User: What surface of L-rhamnose 1-epimerase does this 66-residue minibinder cover?

Target: MAPTAAPRRRICFQQRIQPERIDEYRRRHAAVWPEMLEALEAAGWHNYSLFLGPDGLLIGYVETDSLDAAASRMAAHEVNARWQAEMADLFDGIDTPPDEAFVPLEEVFNLESQLAAARTDGARAGHTASSAGTALTTAGE

Starting binder: QEIPDAEVNRNMARIVKEARKTDPEAARLFDALLKARDEGGPNSPPERRAWDGLREIAIRVLKAEQ

Folding the sequences together gives this model.
């Protein structure tokens, strides 16, 4: 375990659900087991969302230290073992636990990061005569 | 030798999926698990019994793999 909390990173991943099982997937996620919800929070999954696209596309977003570390912490919980065993039939073509078969996606843009950087450059006093506009506003830190 | 719970948990989905293909008892337990969940929700006594059986199978498989 790290000496202090590891930094949270924005993580996005994808997977594919068998198209004929999309309605079942939706139904099972409408009211996830309370014990599973508690385990996710305890394992460091923050701001975690799952999005369904066409033809079984599943997009996940989560804030955590790393997807592998967060998934490994979940793997210790019996409730996750039950959940993943029951969910395995819903995913197209995978032979591993669904939460271990997620495909990470590369972050190519984050507004708050670029706003913070722009604000560092734009923090020059009004002495910066050539700027035409108002400095960009950051959304986060 | 005793396999840590975390290791059993990490391997359950893989082992259950494979065992269902060739072991009629694993297939029966998995069907019972899903039926119990649909009828009584998580953690009903029938669901727990089915899961415990699947877990025993998984422990045996893991010991054989070591």
């Amino acid at each position: 375990m790290a000496p202090t909390a590891a930094p949270r990173r924005r993580i996005c991943f994808q997977q594919r659900i068998q198209p004929e099982r999309i309605d079942e997937y939706r139904r099972r996620h409408a009211a996830v087991w309370p014990e599973m919800l508690e385990a996710l929070e305890a394992a460091g999954w923050h701001n975690y969302s799952l999005f369904l696209g066409p033809d079984g596309l599943l997009i996940g977003y989560v804030e955590t230290d790393s997807l592998d570390a967060a998934a490994s912490r979940m793997a210790a919980h019996e409730v996750n073992a039950r959940w993943q065993a029951e969910m395995a039939d819903l995913f197209d073509g995978i032979d591993t636990p669904p939460d271990e078969a997620f495909v990470p996606l590369e972050e190519v843009f984050n507004l708050e990061s670029q706003l913070a950087a722009a604000r560092t450059d734009g923090a020059r006093a009004g002495h910066t005569a050539s700027s035409a506009g108002t400095a960009l506003t950051t959304a986060g830190e | 030798q005793e396999i840590p719970d975390a290791e059993v948990n990490r391997n359950m989905a893989r082992i259950v999926k494979e065992a269902r293909k060739t072991d009629p008892e694993a297939a029966r337990l998995f069907d019972a698990l899903l039926k119990a969940r649909d009828e009584g929700g998580p953690n009903s006594p029938p669901e727990r019994r089915a899961w415990d059986g699947l877990r025993e199978i998984a422990i045996r498989v893991l010991k054989a793999e070591q």

Expert: Mainly a helical stretch and its flanking loops, from target Ala75 to Pro97, where small alanines lie among charged Glu78, Arg82, Glu86 and Asp89. The binder's three helices and a loop cover this area and reach target Arg28 and Trp33. All structures and binding effects here come from computation, not experiment.

User: What happens with Lys17His and Gly53Lys in the binder?

Expert: Lys17, in helix 1, hydrogen-bonds to the backbone of target Ile94; Gly53, in helix 3, has no lasting contact. The variant is predicted to bind better and becomes the parent sequence. His17 only grazes target Ala88 and Ile94, Lys53 finds no partner, and binder Asn43 loses its hydrogen bond to target Arg82, so the contacts leave the gain unexplained.

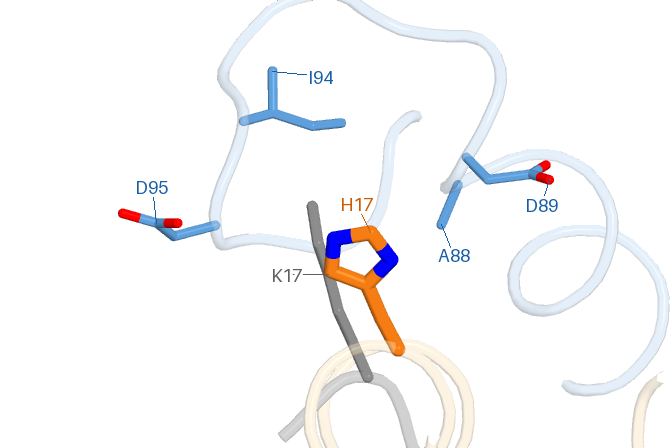
Lys17His, with the old side chain gray, the new one orange, and target residues including Ala88 and Ile94 blue. Only one of the repeated predictions is pictured each time, with dashes for its possible hydrogen bonds; the description keeps to bonds found in a majority of the models.

User: And Asn9Lys with Arg37Met?

Expert: Asn9, in helix 1, lies against target Ala76, His77 and Glu78, hydrogen-bonding to the Ala76 backbone. Arg37, in helix 2, forms a salt bridge with target Glu86 near target Arg28. The pair is expected to reduce affinity greatly. No reliable bound arrangement emerges; losing either polar contact could be responsible.

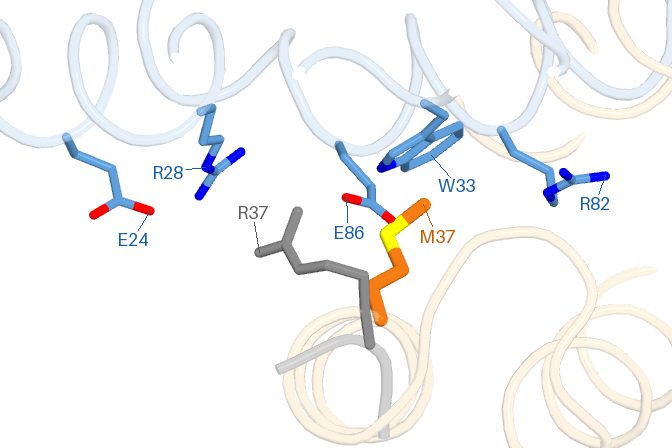
Arg37Met, overlaid on the parent's pose, near target Arg28 and Glu86.

User: What about Arg20Ala with Arg55Tyr?

Expert: Arg20, in helix 1, pairs with target Asp89, while Arg55, in helix 3, has no regular partner. This variant is predicted to bind worse. Neither new residue holds the target. The lost salt bridge may outweigh new hydrogen bonds from binder Asn43 to target Glu35 and Arg82.

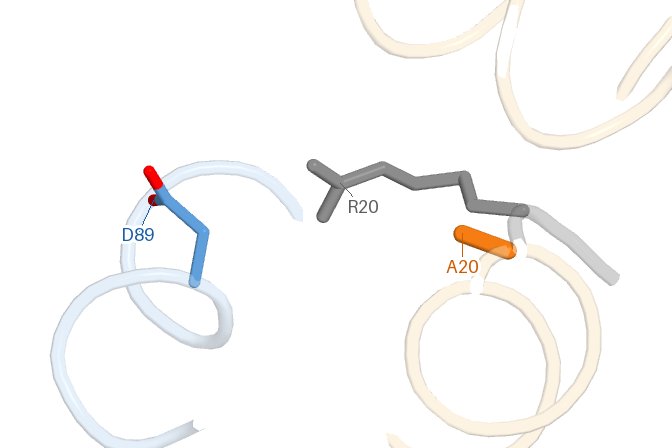
Arg20Ala beside target Asp89.

User: Arg10Met with Arg55Glu?

Expert: Arg10, in helix 1, rests on target Ala75; binder Arg55 is unengaged. The variant is far less likely to bind, by the model, and cannot be placed with confidence. Removing positive charge near an acidic surface may contribute, though neither edit is isolated.

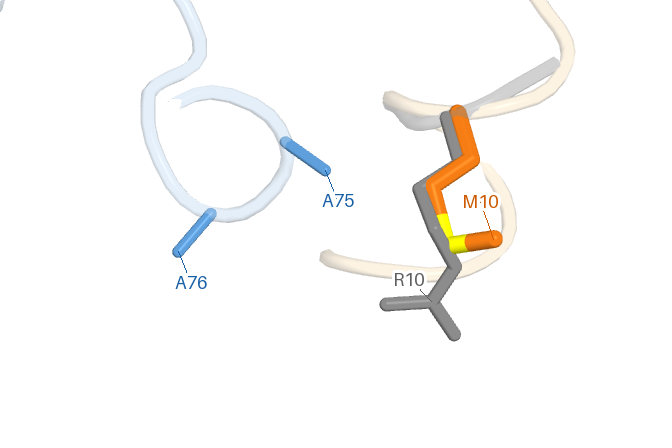
Arg10Met near target Ala75 and Ala76.

User: How does Ala13Trp fare?

Expert: Ala13, in helix 1, sits against target Gln84, Ala85 and Pro97. The edit is predicted to diminish binding. Tryptophan reaches target Ala88 and the stretch from Ile94 to Pro98 but leaves Ala85. It touches more surface, yet its bulk probably keeps the helix from seating closely.

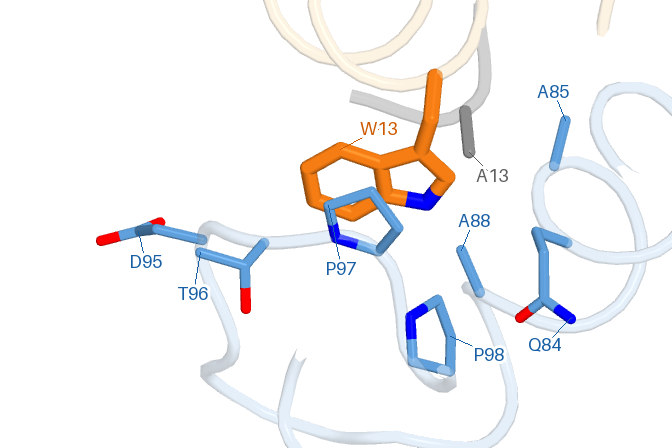
Ala13Trp among target Gln84, Ala85 and Pro97.

User: And Arg37His?

Expert: Arg37 bridges to target Glu86, despite the like charge of nearby target Arg28. Histidine is expected to reduce affinity. It touches target Trp33 and hydrogen-bonds to Trp33 and Glu86, but a mostly neutral ring probably cannot replace the charge pairing.

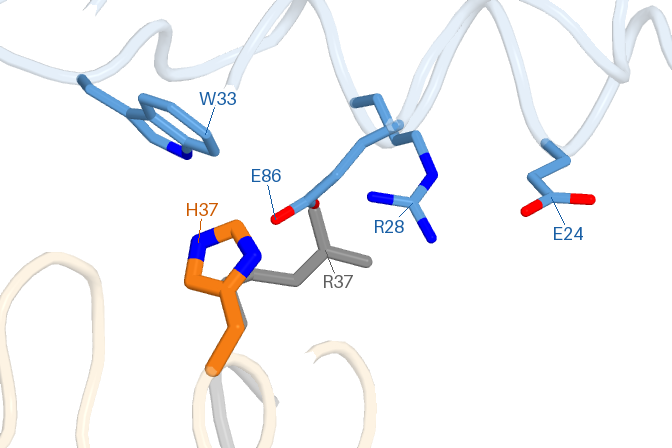
Arg37His with target Arg28, Trp33 and Glu86.

User: What does Glu47Tyr do?

Expert: Glu47, in helix 3, puts a negative charge near target Glu86. The edit is predicted to boost binding greatly and joins the parent sequence. Tyr47 hydrogen-bonds to Glu86 and lies against target Arg82, which gains a hydrogen bond to the backbone of binder Pro42. Replacing repulsion with packing and polar contacts likely explains the gain.

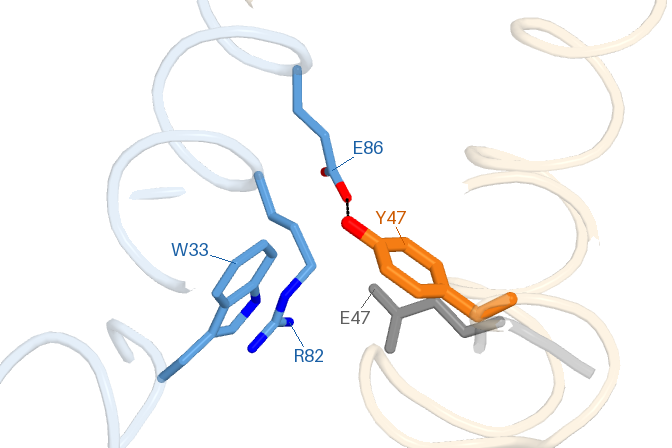
Glu47Tyr with target Trp33, Arg82 and Glu86.

User: Trp51Ile?

Expert: Trp51, in helix 3, covers target Ala81, Arg82 and Ala85 and hydrogen-bonds to Glu78. The variant is less likely to bind, by the model. Isoleucine retains only Arg82, which loses its contacts with binder Pro42 and Tyr47. The broad indole apparently both fills this site and supports its neighbors.

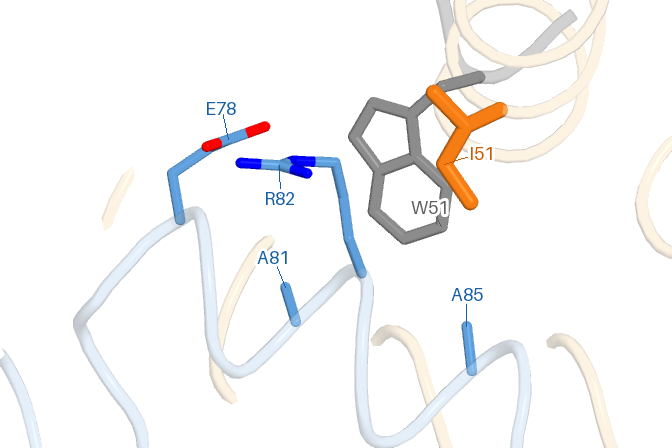
Trp51Ile facing target Glu78, Ala81, Arg82 and Ala85.

User: What about Arg10Pro?

Expert: Arg10 touches target Ala75, and their backbones now share a hydrogen bond. Proline is expected to reduce affinity sharply. It still touches Ala75, but that bond disappears, and binder Ala6 and Asn9 let go of target Ala76. Proline, rigid and lacking a backbone NH, probably distorts helix 1.

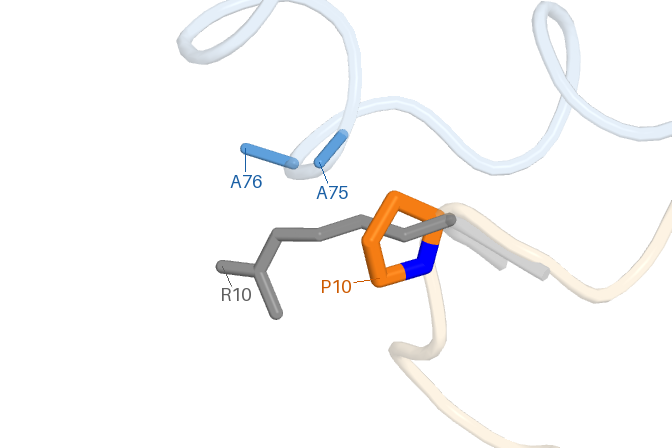
Arg10Pro beside target Ala75 and Ala76.

User: And Arg48Lys?

Expert: Arg48, in helix 3, forms a salt bridge with target Glu78 near target Arg82. Predicted binding is essentially unchanged, and the parent sequence keeps arginine. Lysine makes no persistent contact, so lost attraction and relieved repulsion may cancel.

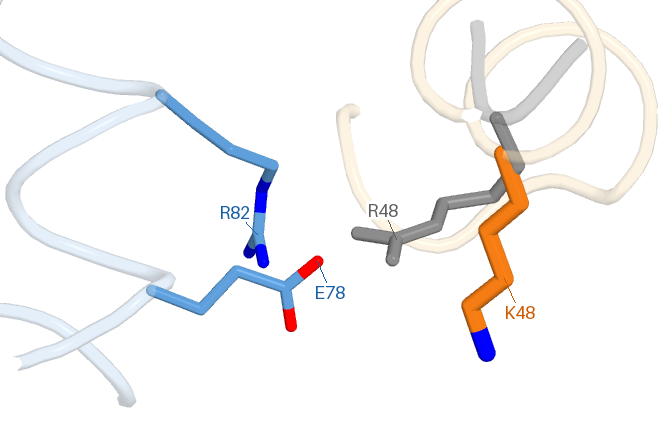
Arg48Lys near target Glu78 and Arg82.

User: How about Arg37Tyr with Asn43Trp?

Expert: Arg37 pairs with target Glu86, and Asn43, in the binder's loop, brushes target Glu35 and Arg82. The variant is predicted to bind much worse. Tyr37 rests on target Arg28 and Trp33, and Trp43 on Glu35 and Arg82. This packing seemingly cannot repay losing the salt bridge and binder Pro42's hydrogen bond, though each edit's share is unknown.

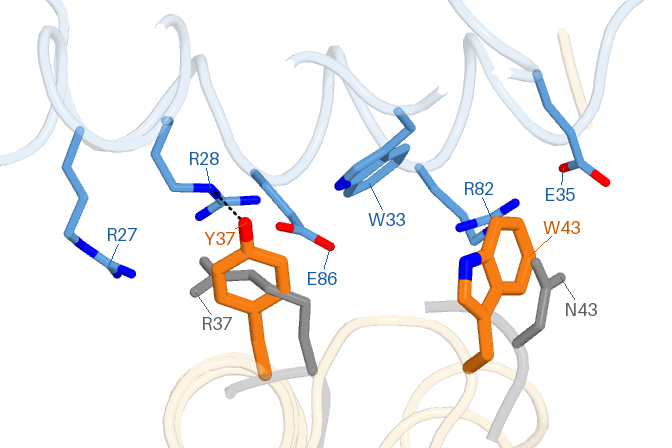
Arg37Tyr and Asn43Trp with target Trp33, Glu35, Arg82 and Glu86.

User: Phe30Tyr with Tyr47Trp?

Expert: Phe30, in helix 2, contacts target Ala85, Glu86 and Asp89; binder Tyr47 engages target Arg82 and Glu86. Together the edits are predicted to diminish binding greatly. Tyr30 hydrogen-bonds to the Asp89 backbone and Trp47 keeps both partners, but binder His17, Leu34 and Pro42 lose contacts. The added bulk may displace them.

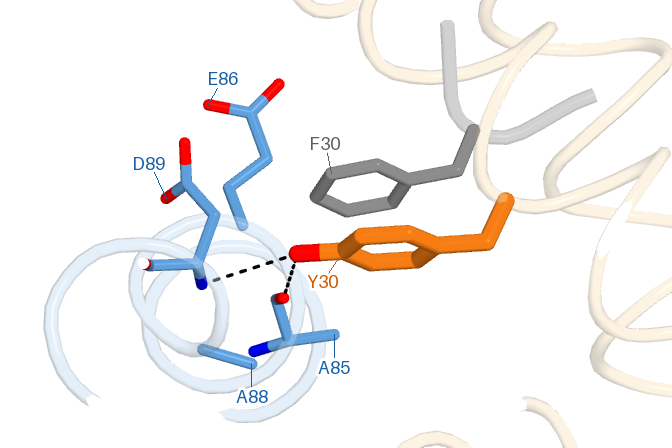
Phe30Tyr near target Ala85, Glu86, Ala88 and Asp89.

User: What of Ala13Lys with Arg20Trp?

Expert: In this parent sequence, Ala13 touches target Gln84 and Arg20 just reaches target Asp89. The variant is much less likely to bind, by the model. Lys13 still meets Gln84, and Trp20 lies on target Asp89 and Asp92. Crowding at 13 or lost charge at 20 could be responsible; the contacts don't settle it.

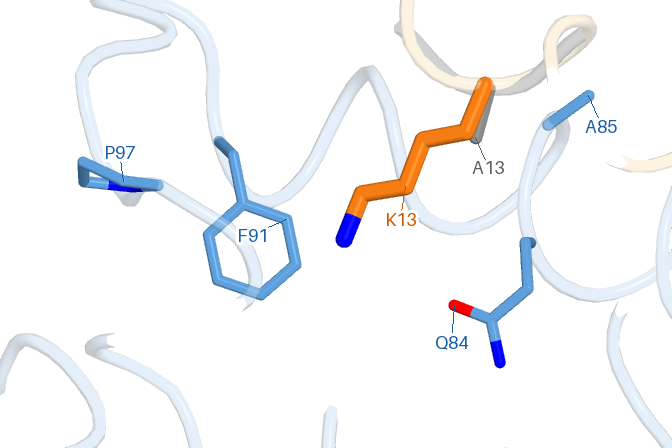
Ala13Lys with target Gln84, Ala85 and Pro97.

User: And Phe30Ile with Trp51His?

Expert: Both original rings touch target Ala85, with Trp51 also bonded to target Glu78. The pair is expected to reduce affinity severely, and no dependable complex is predicted. Shrinking both side chains plausibly removes too much of the central packing.

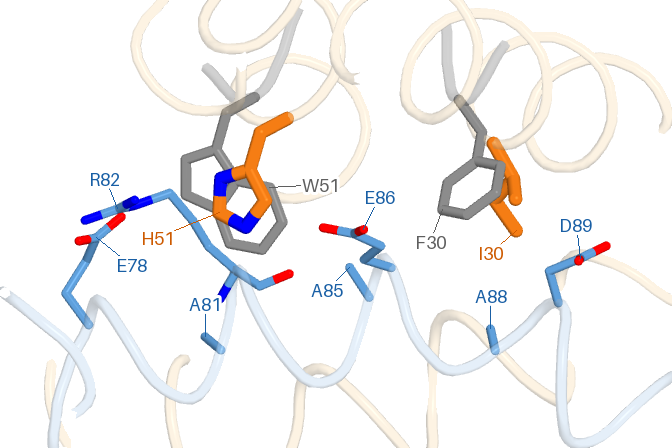
Trp51His and Phe30Ile along target Glu78, Arg82, Ala85 and Asp89.

User: What does Leu34Lys do?

Expert: Leu34, in helix 2, leans on target Glu86. Lysine is expected to enhance affinity and enters the parent sequence. It forms a salt bridge with target Asp89, while binder Arg37 gains packing against target Arg28. A positive side chain likely suits this acidic patch, even with target Arg21 nearby.

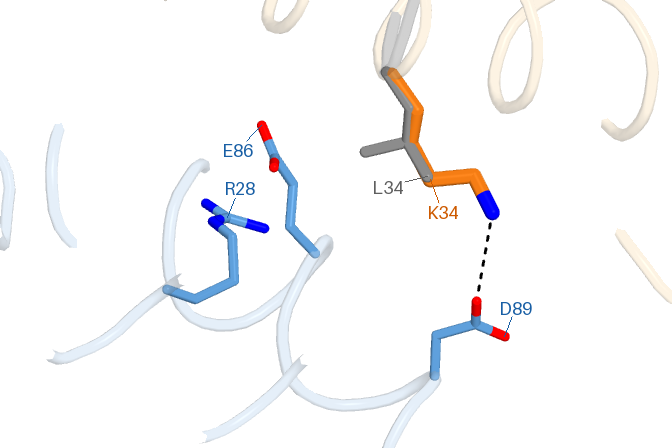
Leu34Lys with target Arg28, Glu86 and Asp89.

User: And Phe30Tyr alone?

Expert: Phe30 still lies against target Ala85, Glu86 and Asp89. Predicted binding stays about level, so phenylalanine remains. Tyrosine touches Asp89 and hydrogen-bonds to the Ala85 and Glu86 backbones, apparently an even trade. That points to Tyr47Trp in the earlier pair, although the parent sequence has since changed.

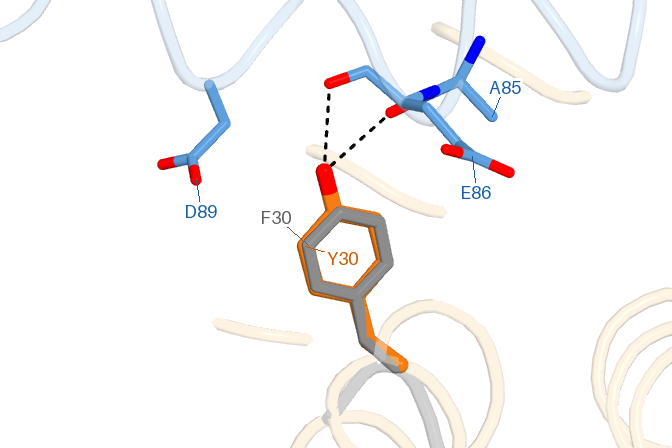
Phe30Tyr against target Ala85, Glu86 and Asp89.

User: Ala64Arg?

Expert: Ala64, near the end of helix 3, has no stable target contact. Expected affinity is about the same, and the edit is not kept. Arginine also finds no partner, probably because it is too distant.

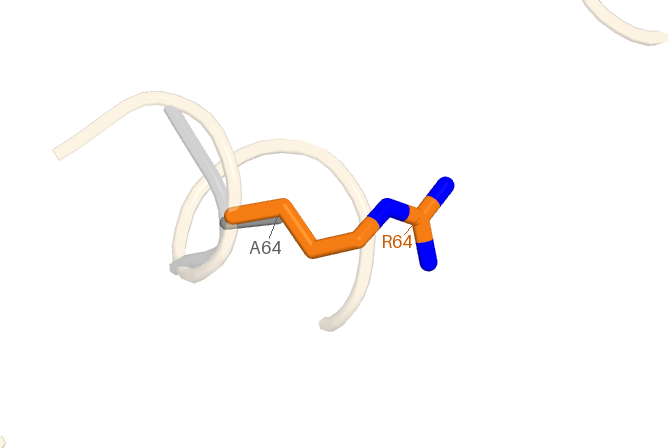
Ala64Arg, with no target residue close enough to show.

User: Which design comes out best overall?

Expert: The one carrying Lys17His, Leu34Lys, Glu47Tyr and Gly53Lys. It is predicted to bind far better than the start, with a confidently modelled interface.

Final binder: QEIPDAEVNRNMARIVHEARKTDPEAARLFDALKKARDEGGPNSPPYRRAWDKLREIAIRVLKAEQ

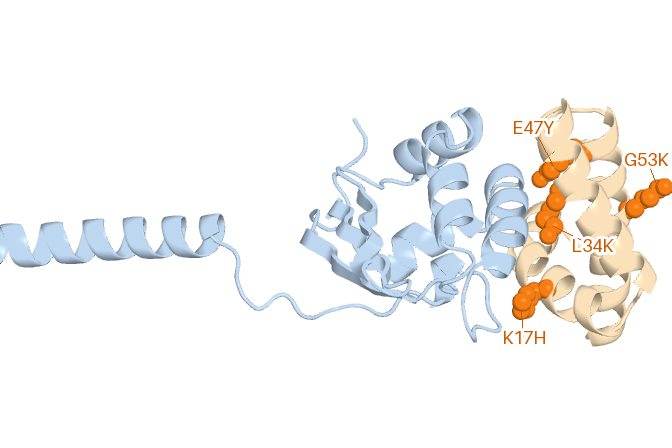
The final complex, with the target pale blue, the binder pale orange and the changed side chains as orange spheres.

User: So what does this target want from a binder?

Expert: The predictions favor an aromatic center on the binder: Trp51 over target Ala81, Arg82 and Ala85, Tyr47 linking target Arg82 and Glu86, and phenylalanine or tyrosine at 30. Beside it they favor positive charges, with binder Arg37 facing target Glu86, and binder Lys34 and probably Arg20 facing target Asp89. Helix 1 appears to fit best with small Ala13, while its Asn9 and Arg10 hold the target backbone at Ala76 and Ala75. Binder positions 48 and 64 tolerate the edits tried.

The predictions disfavor an acidic side chain near target Glu86, proline at binder position 10, bulk at 13, a smaller residue at 51, and trading the salt bridge at 37 for neutral contacts.